The target is a DUF6984 domain-containing protein from Luteibacter: MRTLTAEERSLLLYLMRKAGLQRPTDTWLDERRVEDLRGDGVRSGFVLNKHADRDFDNLVSDVDFTDVDGIHVLASLFVDRNNNPYEVEIWKVDDTPLLVLPVFPNP

The starting design is an 88-residue minibinder: NLEGARRLQRKVEDFKRRAREALEANDFDLVAILIRDAHLDVLRAKRAARRAGDKEEEREVGRIGAEFKRFAADIHARSLERAARLAQ

A model of the two together, with the target as the first chain:
Amino acid sequence: MRTLTAEERSLLLYLMRKAGLQRPTDTWLDERRVEDLRGDGVRSGFVLNKHADRDFDNLVSDVDFTDVDGIHVLASLFVDRNNNPYEVEIWKVDDTPLLVLPVFPNP
Amino acid sequence: NLEGARRLQRKVEDFKRRAREALEANDFDLVAILIRDAHLDVLRAKRAARRAGDKEEEREVGRIGAEFKRFAADIHARSLERAARLAQ
Repeated sequence: MRTLTAEERSLLLYLMRKAGLQRPTDTWLDERRVEDLRGDGVRSGFVLNKHADRDFDNLVSDVDFTDVDGIHVLASLFVDRNNNPYEVEIWKVDDTPLLVLPVFPNP
Repeated sequence: NLEGARRLQRKVEDFKRRAREALEANDFDLVAILIRDAHLDVLRAKRAARRAGDKEEEREVGRIGAEFKRFAADIHARSLERAARLAQ
């Protein structure tokens, strides 16, 4: 259990904004405890709420970027039925470890 | 019942056909779009199978997802190689 990195925070905020969701407070972001989505060191995303209700299709936004080694990467945001984020999934297309998670723009 | 898994399989086969065609046409942006769209389909199918509590469906969707990822990695690598050659 850990807090969000600056890069993960920027990714979450970017995805929430793209989905039209209300920005969380800085206090909420600073205090959010997360787990790695897969504990294999591949940097496959993070879980904000492992007890989330998954009854509906709740994939609300995605973004793609290129890692520093040229490999395509996809990130996807999942929310519960109250639009609270519960998971960000990150997939690098060749399944190698993500080398750099960029800082996403959040004006 | 395996209906969700069969639907996902058809989407993955359609993705493969379209991705090969896009690569043949040197449409590397379309290859990336197709990979993203199929990945989203896999994610949705996995969530639907978990929500239903159907272990057989979960296993089969997982197998199809792994098939998709292997193909996606290969077609993406070929896309990068061809783009590099054309840029020379």

The site is a set of target strands with flanking loops. Its nonpolar side chains, including Leu59, Leu74, Phe78, Trp91 and Val93, lie among His72 and acidic residues such as Asp62, Glu87 and Glu89. The binder's second helix lays Ile35, His39, Leu40 and Leu43 on this surface, while its Arg36 and Arg47 form salt bridges with target Asp62 and Glu87. From the third helix, Phe68, Lys69 and Ala72 gather around target Trp91, and His76 hydrogen-bonds to the backbone of target His72.

All structures and binding effects here are computed, not measured. Each candidate substitutes binder residues in the incumbent, the best design so far.

What Ala83→Lys is predicted to do to binding is leave it about as it is. Neither side chain at this third-helix position keeps a steady contact with the target, so the starting design remains the incumbent.

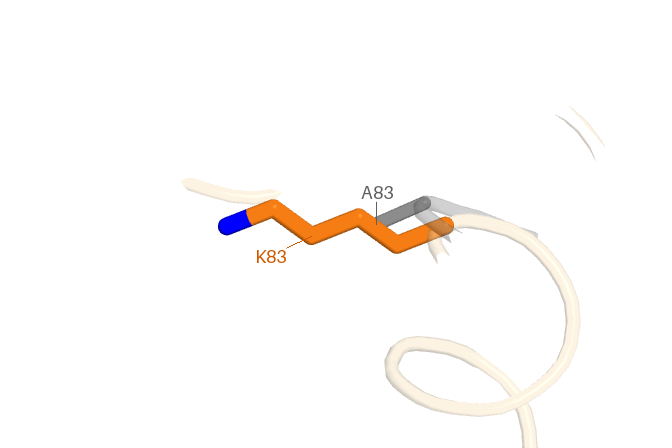
Ala83→Lys has no target residue near enough to draw; close-ups show the old side chain in gray, the new in orange and target residues in blue. Each close-up shows one of several predicted models, with close polar atoms joined by dashes; the discussion ignores those that don't recur across predictions.

Our model estimates that Leu43→Ile diminishes binding. Leucine rests on target Leu59 and Phe78, whereas isoleucine keeps only Phe78. The two are equal in size, so branching closer to the backbone probably makes the poorer fit.

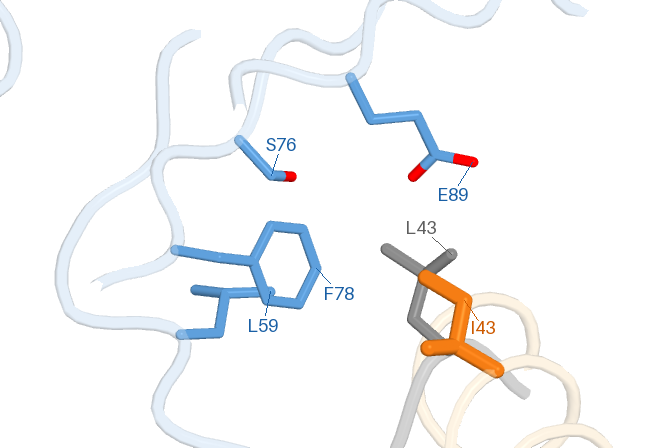
Leu43→Ile with target Leu59, Ser76, Phe78 and Glu89.

Scoring Lys69→Ile suggests far poorer predicted binding. Lysine lies against target Trp91, but isoleucine meets target His72 in a shifted pose, and binder Ile35 and His39 also lose Trp91. A long, flexible side chain seems to suit this spot better than a short, branched one.

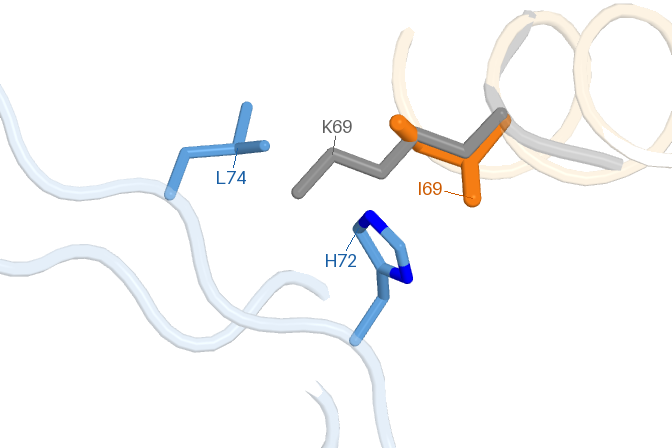
Lys69→Ile with target His72 and Leu74, the old binder laid onto the new pose.

If the binder takes on Ile35→Tyr, Arg36→Glu and Arg50→Lys, its engagement is expected to be severely impaired. The model cannot place this candidate reliably, so its contacts are unknown. Glutamate may repel target Asp62, and tyrosine may crowd target Trp91, but no single substitution can be blamed.

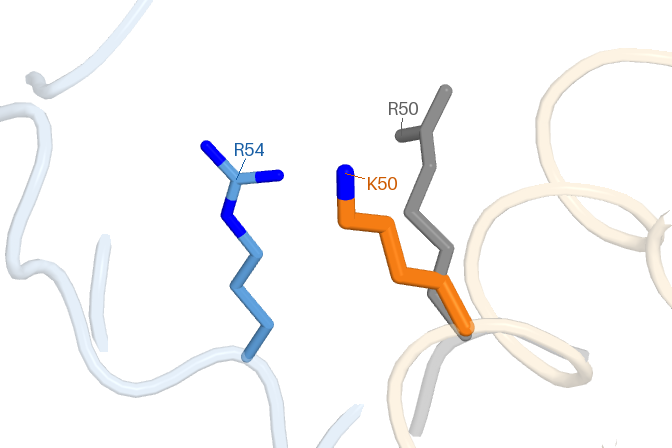
Arg50→Lys with target Arg54, the candidate laid onto the incumbent's pose.

What Ala32→Leu does to predicted binding is strengthen it. Alanine, on the second helix, only grazes target His72, while leucine reaches far enough to pack against it, plausibly burying more surface. This candidate becomes the incumbent, and Leu32 carries forward.

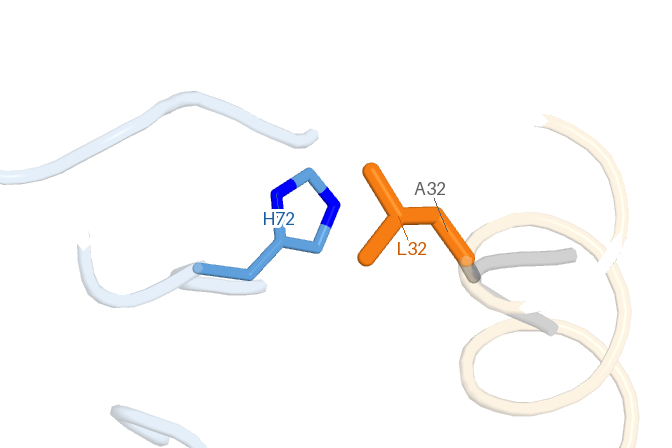
Ala32→Leu with target His72.

Our model estimates that Leu80→Tyr greatly diminishes binding. This third-helix leucine just brushes target Gly70 and Ile71, and tyrosine presses onto Gly70. Closer contact need not be favorable: the ring may be too bulky for this edge of the site.

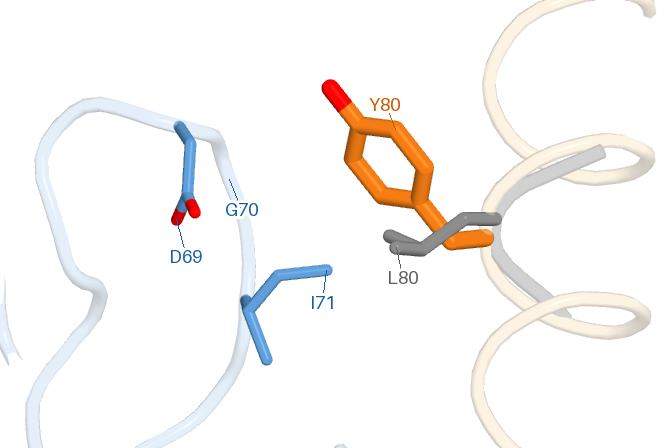
Leu80→Tyr with target Asp69, Gly70 and Ile71.

Scoring Leu80→Phe points to poorer predicted binding. Phenylalanine also replaces leucine's light touch with packing on target Gly70. Its smaller penalty suggests that the ring is unwelcome in itself and that tyrosine's hydroxyl adds to the cost.

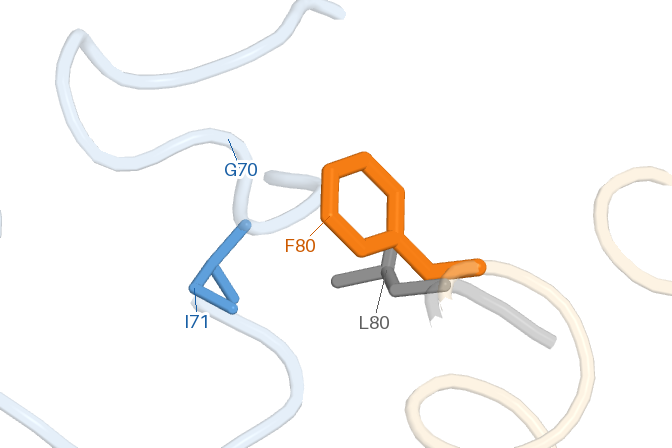
Leu80→Phe with target Gly70 and Ile71.

With Leu40→Ala, Arg44→Pro and Arg50→Glu, all on the second helix, engagement is expected to be roughly preserved. Ala40 largely lets go of target Leu59 and Asp62, Pro44 settles onto Leu59, and position 50 has no steady partner before or after. Binder Arg36 gains a salt bridge with target Asp64. Gains may offset losses, although proline usually strains a helix. The incumbent stays.

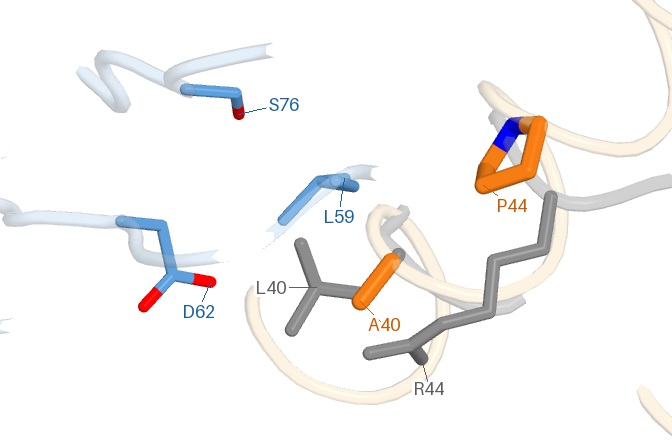
Leu40→Ala and Arg44→Pro with target Leu59, Asp62 and Ser76.

What Leu40→Ala, Arg51→His and Lys69→Arg do to modelled binding is leave it much the same. Ala40 again gives up packing, while His51 turns a faint contact with target Asp55 into packing and a backbone hydrogen bond. Arg69 keeps target Trp91 and adds a salt bridge with target Glu89, consistent with a preference for a long, positive side chain there. None is carried forward.

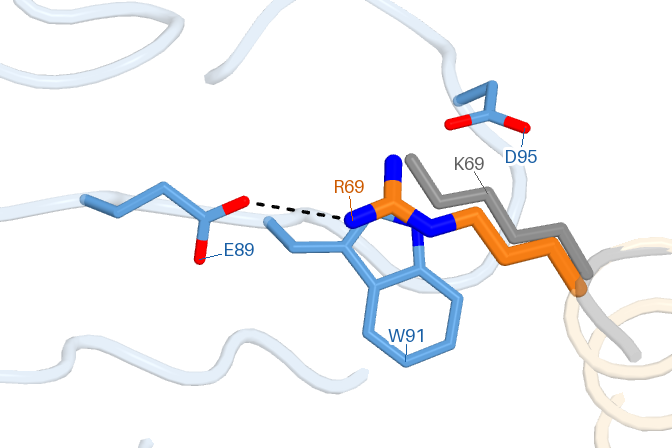
Lys69→Arg with target Glu89, Trp91 and Asp95.

Our model estimates that Arg44→Gln hardly changes binding. Arginine skims target Leu59, and glutamine skims target Asp57 and Leu59, so this position appears to contribute little.

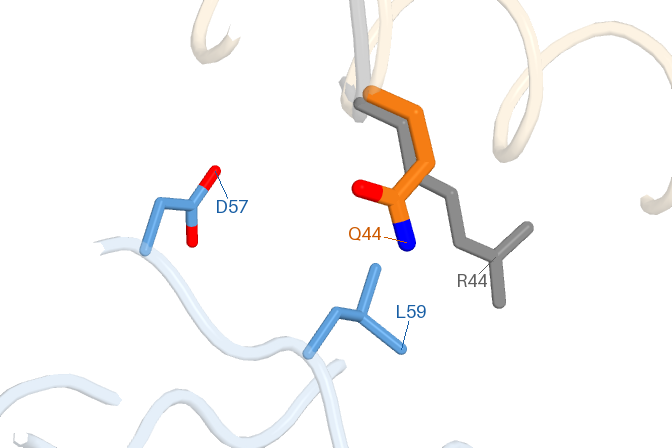
Arg44→Gln with target Asp57 and Leu59.

Scoring His39→Phe suggests essentially unchanged predicted binding. Either ring sits against target Leu74 and Trp91, which implies that filling this space matters more than the ring's polarity. The incumbent keeps histidine.

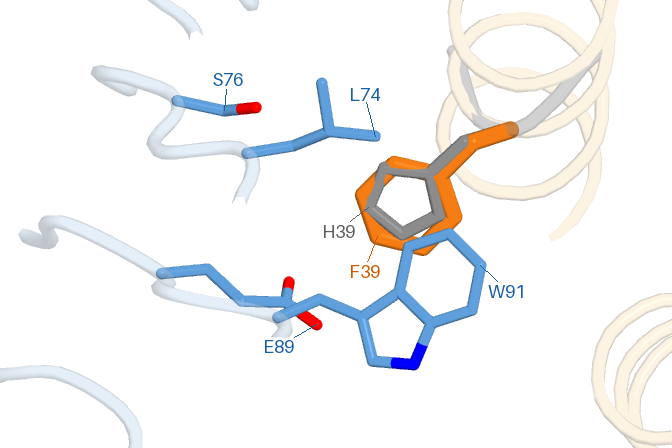
His39→Phe with target Leu74, Ser76, Glu89 and Trp91.

If the binder takes on Leu32→Ser, its engagement is predicted to be impaired. Serine still contacts target His72, so a lost partner is not the explanation. Since leucine outperforms both alanine and serine, its larger nonpolar surface is the likely advantage.

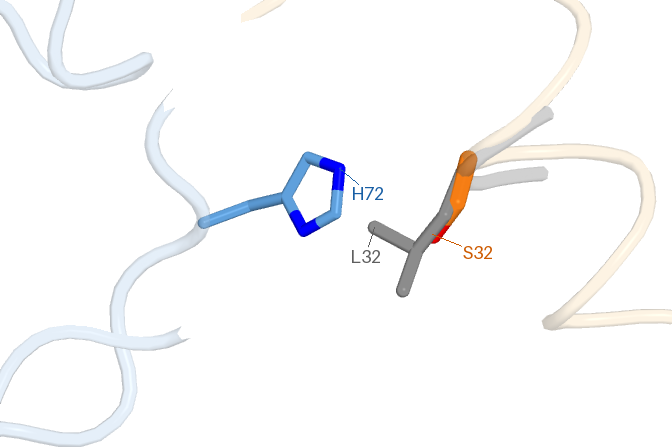
Leu32→Ser with target His72.

The computed effect of Arg47→Gln is to leave binding about where it is. Glutamine keeps the packing on target Phe78 but loses arginine's salt bridges with target Asp57 and Glu87 and its hydrogen bond to target Tyr86. These polar contacts may yield little net benefit, as is common when water competes for them. Arg47 stays.

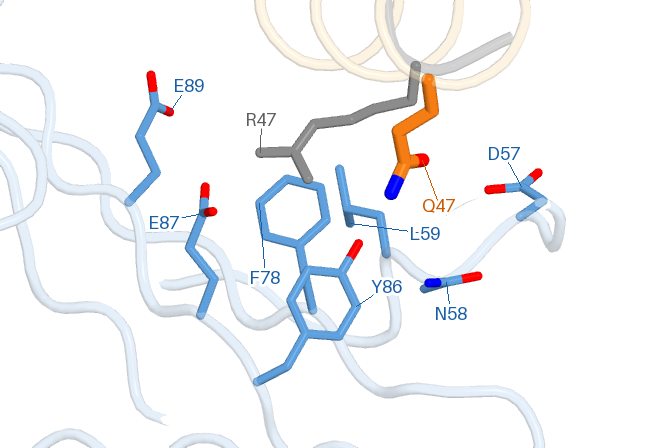
Arg47→Gln with target residues including Asp57, Phe78, Tyr86 and Glu87.

Our model estimates that Arg36→Gln, Arg44→Lys and Phe68→Glu together sharply diminish binding. The salt bridge from position 36 to target Asp62 becomes a hydrogen bond, position 44 stays marginal, and Glu68 scarcely reaches target Trp91, where phenylalanine packs. Lost charge pairing and lost aromatic packing are both plausible causes, and this candidate cannot separate them.

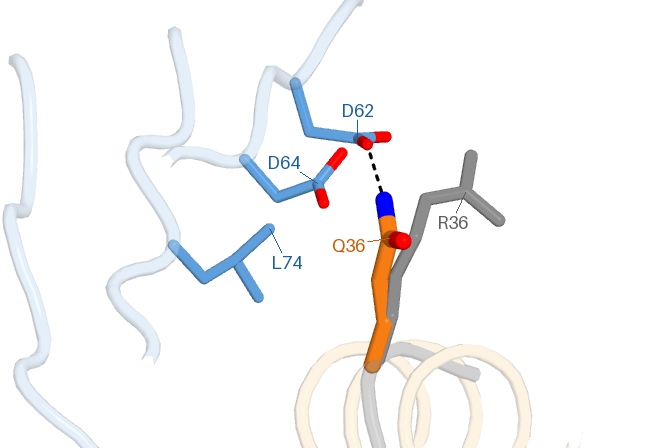
Arg36→Gln with target Asp62, Asp64 and Leu74.

Scoring Leu40→Ala, Leu43→Tyr and Leu80→Phe suggests much poorer predicted binding. Positions 40 and 43 both stop packing on target Leu59, with Tyr43 instead meeting target Phe78 and Glu89 and hydrogen-bonding to Glu87. Phe80 only brushes target Gly70, and binder His76 loses its hydrogen bond to the target backbone. Phe80 is already unfavorable alone, and uncovering Leu59 may compound that.

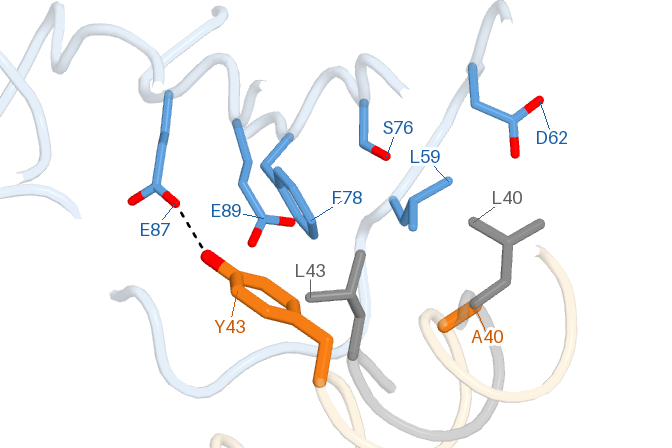
Leu43→Tyr and Leu40→Ala with target Leu59, Asp62, Ser76, Phe78, Glu87 and Glu89.

If the binder takes on Ala38→Val, Lys46→Glu and Ala73→Ile, its engagement is expected to be enhanced. Second-helix positions 38 and 46 have no lasting target contact in either form. On the third helix, Ala73 barely reaches target Val93 and Asp94, whereas isoleucine nestles against both and against target Trp91 and Asp95. Binder Ile35 also picks up target Val93. The added packing is a plausible explanation, but no substitution is tested alone. All three pass into the new incumbent.

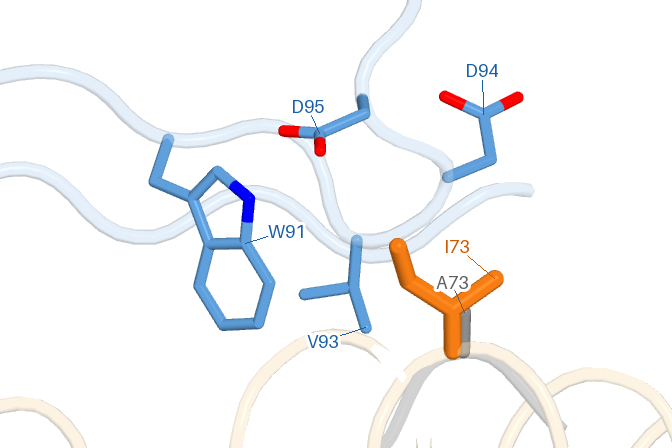
Ala73→Ile with target Trp91, Val93, Asp94 and Asp95.

What Ala72→Ile does to predicted binding is weaken it greatly. Isoleucine packs against target Trp91 and Val93, which alanine only grazes in the incumbent. Meanwhile, binder His39, Leu40 and Leu43 lose their packing on target Leu74, Asp62 and Leu59, respectively. The extra bulk may act as a wedge that lifts the second helix.

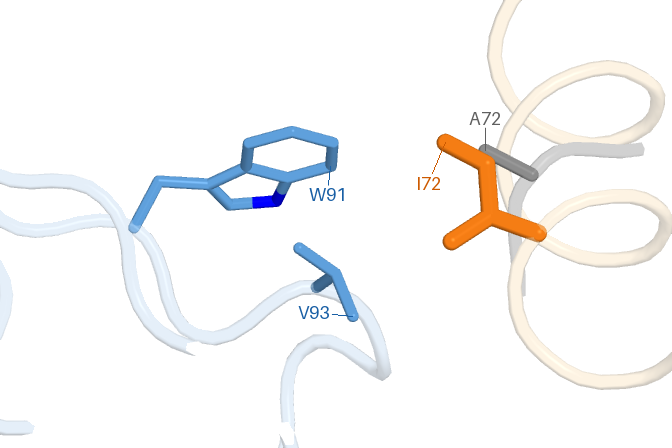
Ala72→Ile with target Trp91 and Val93.

The best design carries Ala32→Leu, Ala38→Val, Lys46→Glu and Ala73→Ile. It has a confidently modelled interface and is predicted to bind far better than the start: NLEGARRLQRKVEDFKRRAREALEANDFDLVLILIRDVHLDVLRAERAARRAGDKEEEREVGRIGAEFKRFAIDIHARSLERAARLAQ

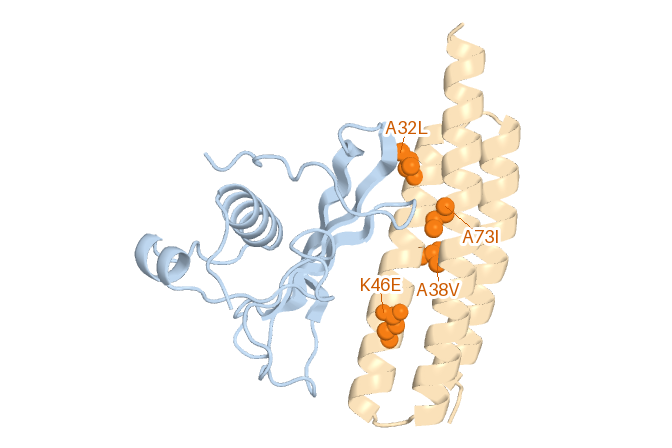
The final complex, with the target in pale blue, the binder in pale orange and side chains that differ from the start as orange spheres.

The predictions favor a binder that covers the target's nonpolar strand surface without overfilling it. Around target Trp91, that means nonpolar Ile35 and Phe68, a histidine or phenylalanine ring at 39, and a long, positive side chain at 69. Ile73 extends this cluster toward the target's loop, though its benefit is seen only alongside Val38 and Glu46. Leucine is preferred at 32, against target His72, and at 43, against target Leu59 and Phe78. The best design also keeps Arg36 paired with target Asp62 and His76 bonded to the backbone of target His72.

Binder positions 44, 47 and 83 tolerate the substitutions tried, as do 40, 50 and 51 in some combinations. The predictions disfavor isoleucine at 43, 69 or 72, small residues at 32 and aromatic rings at 80, and they caution against giving up Arg36 and Phe68 together. A larger side chain appears to help when it reaches uncovered target surface and leaves the main packing in place.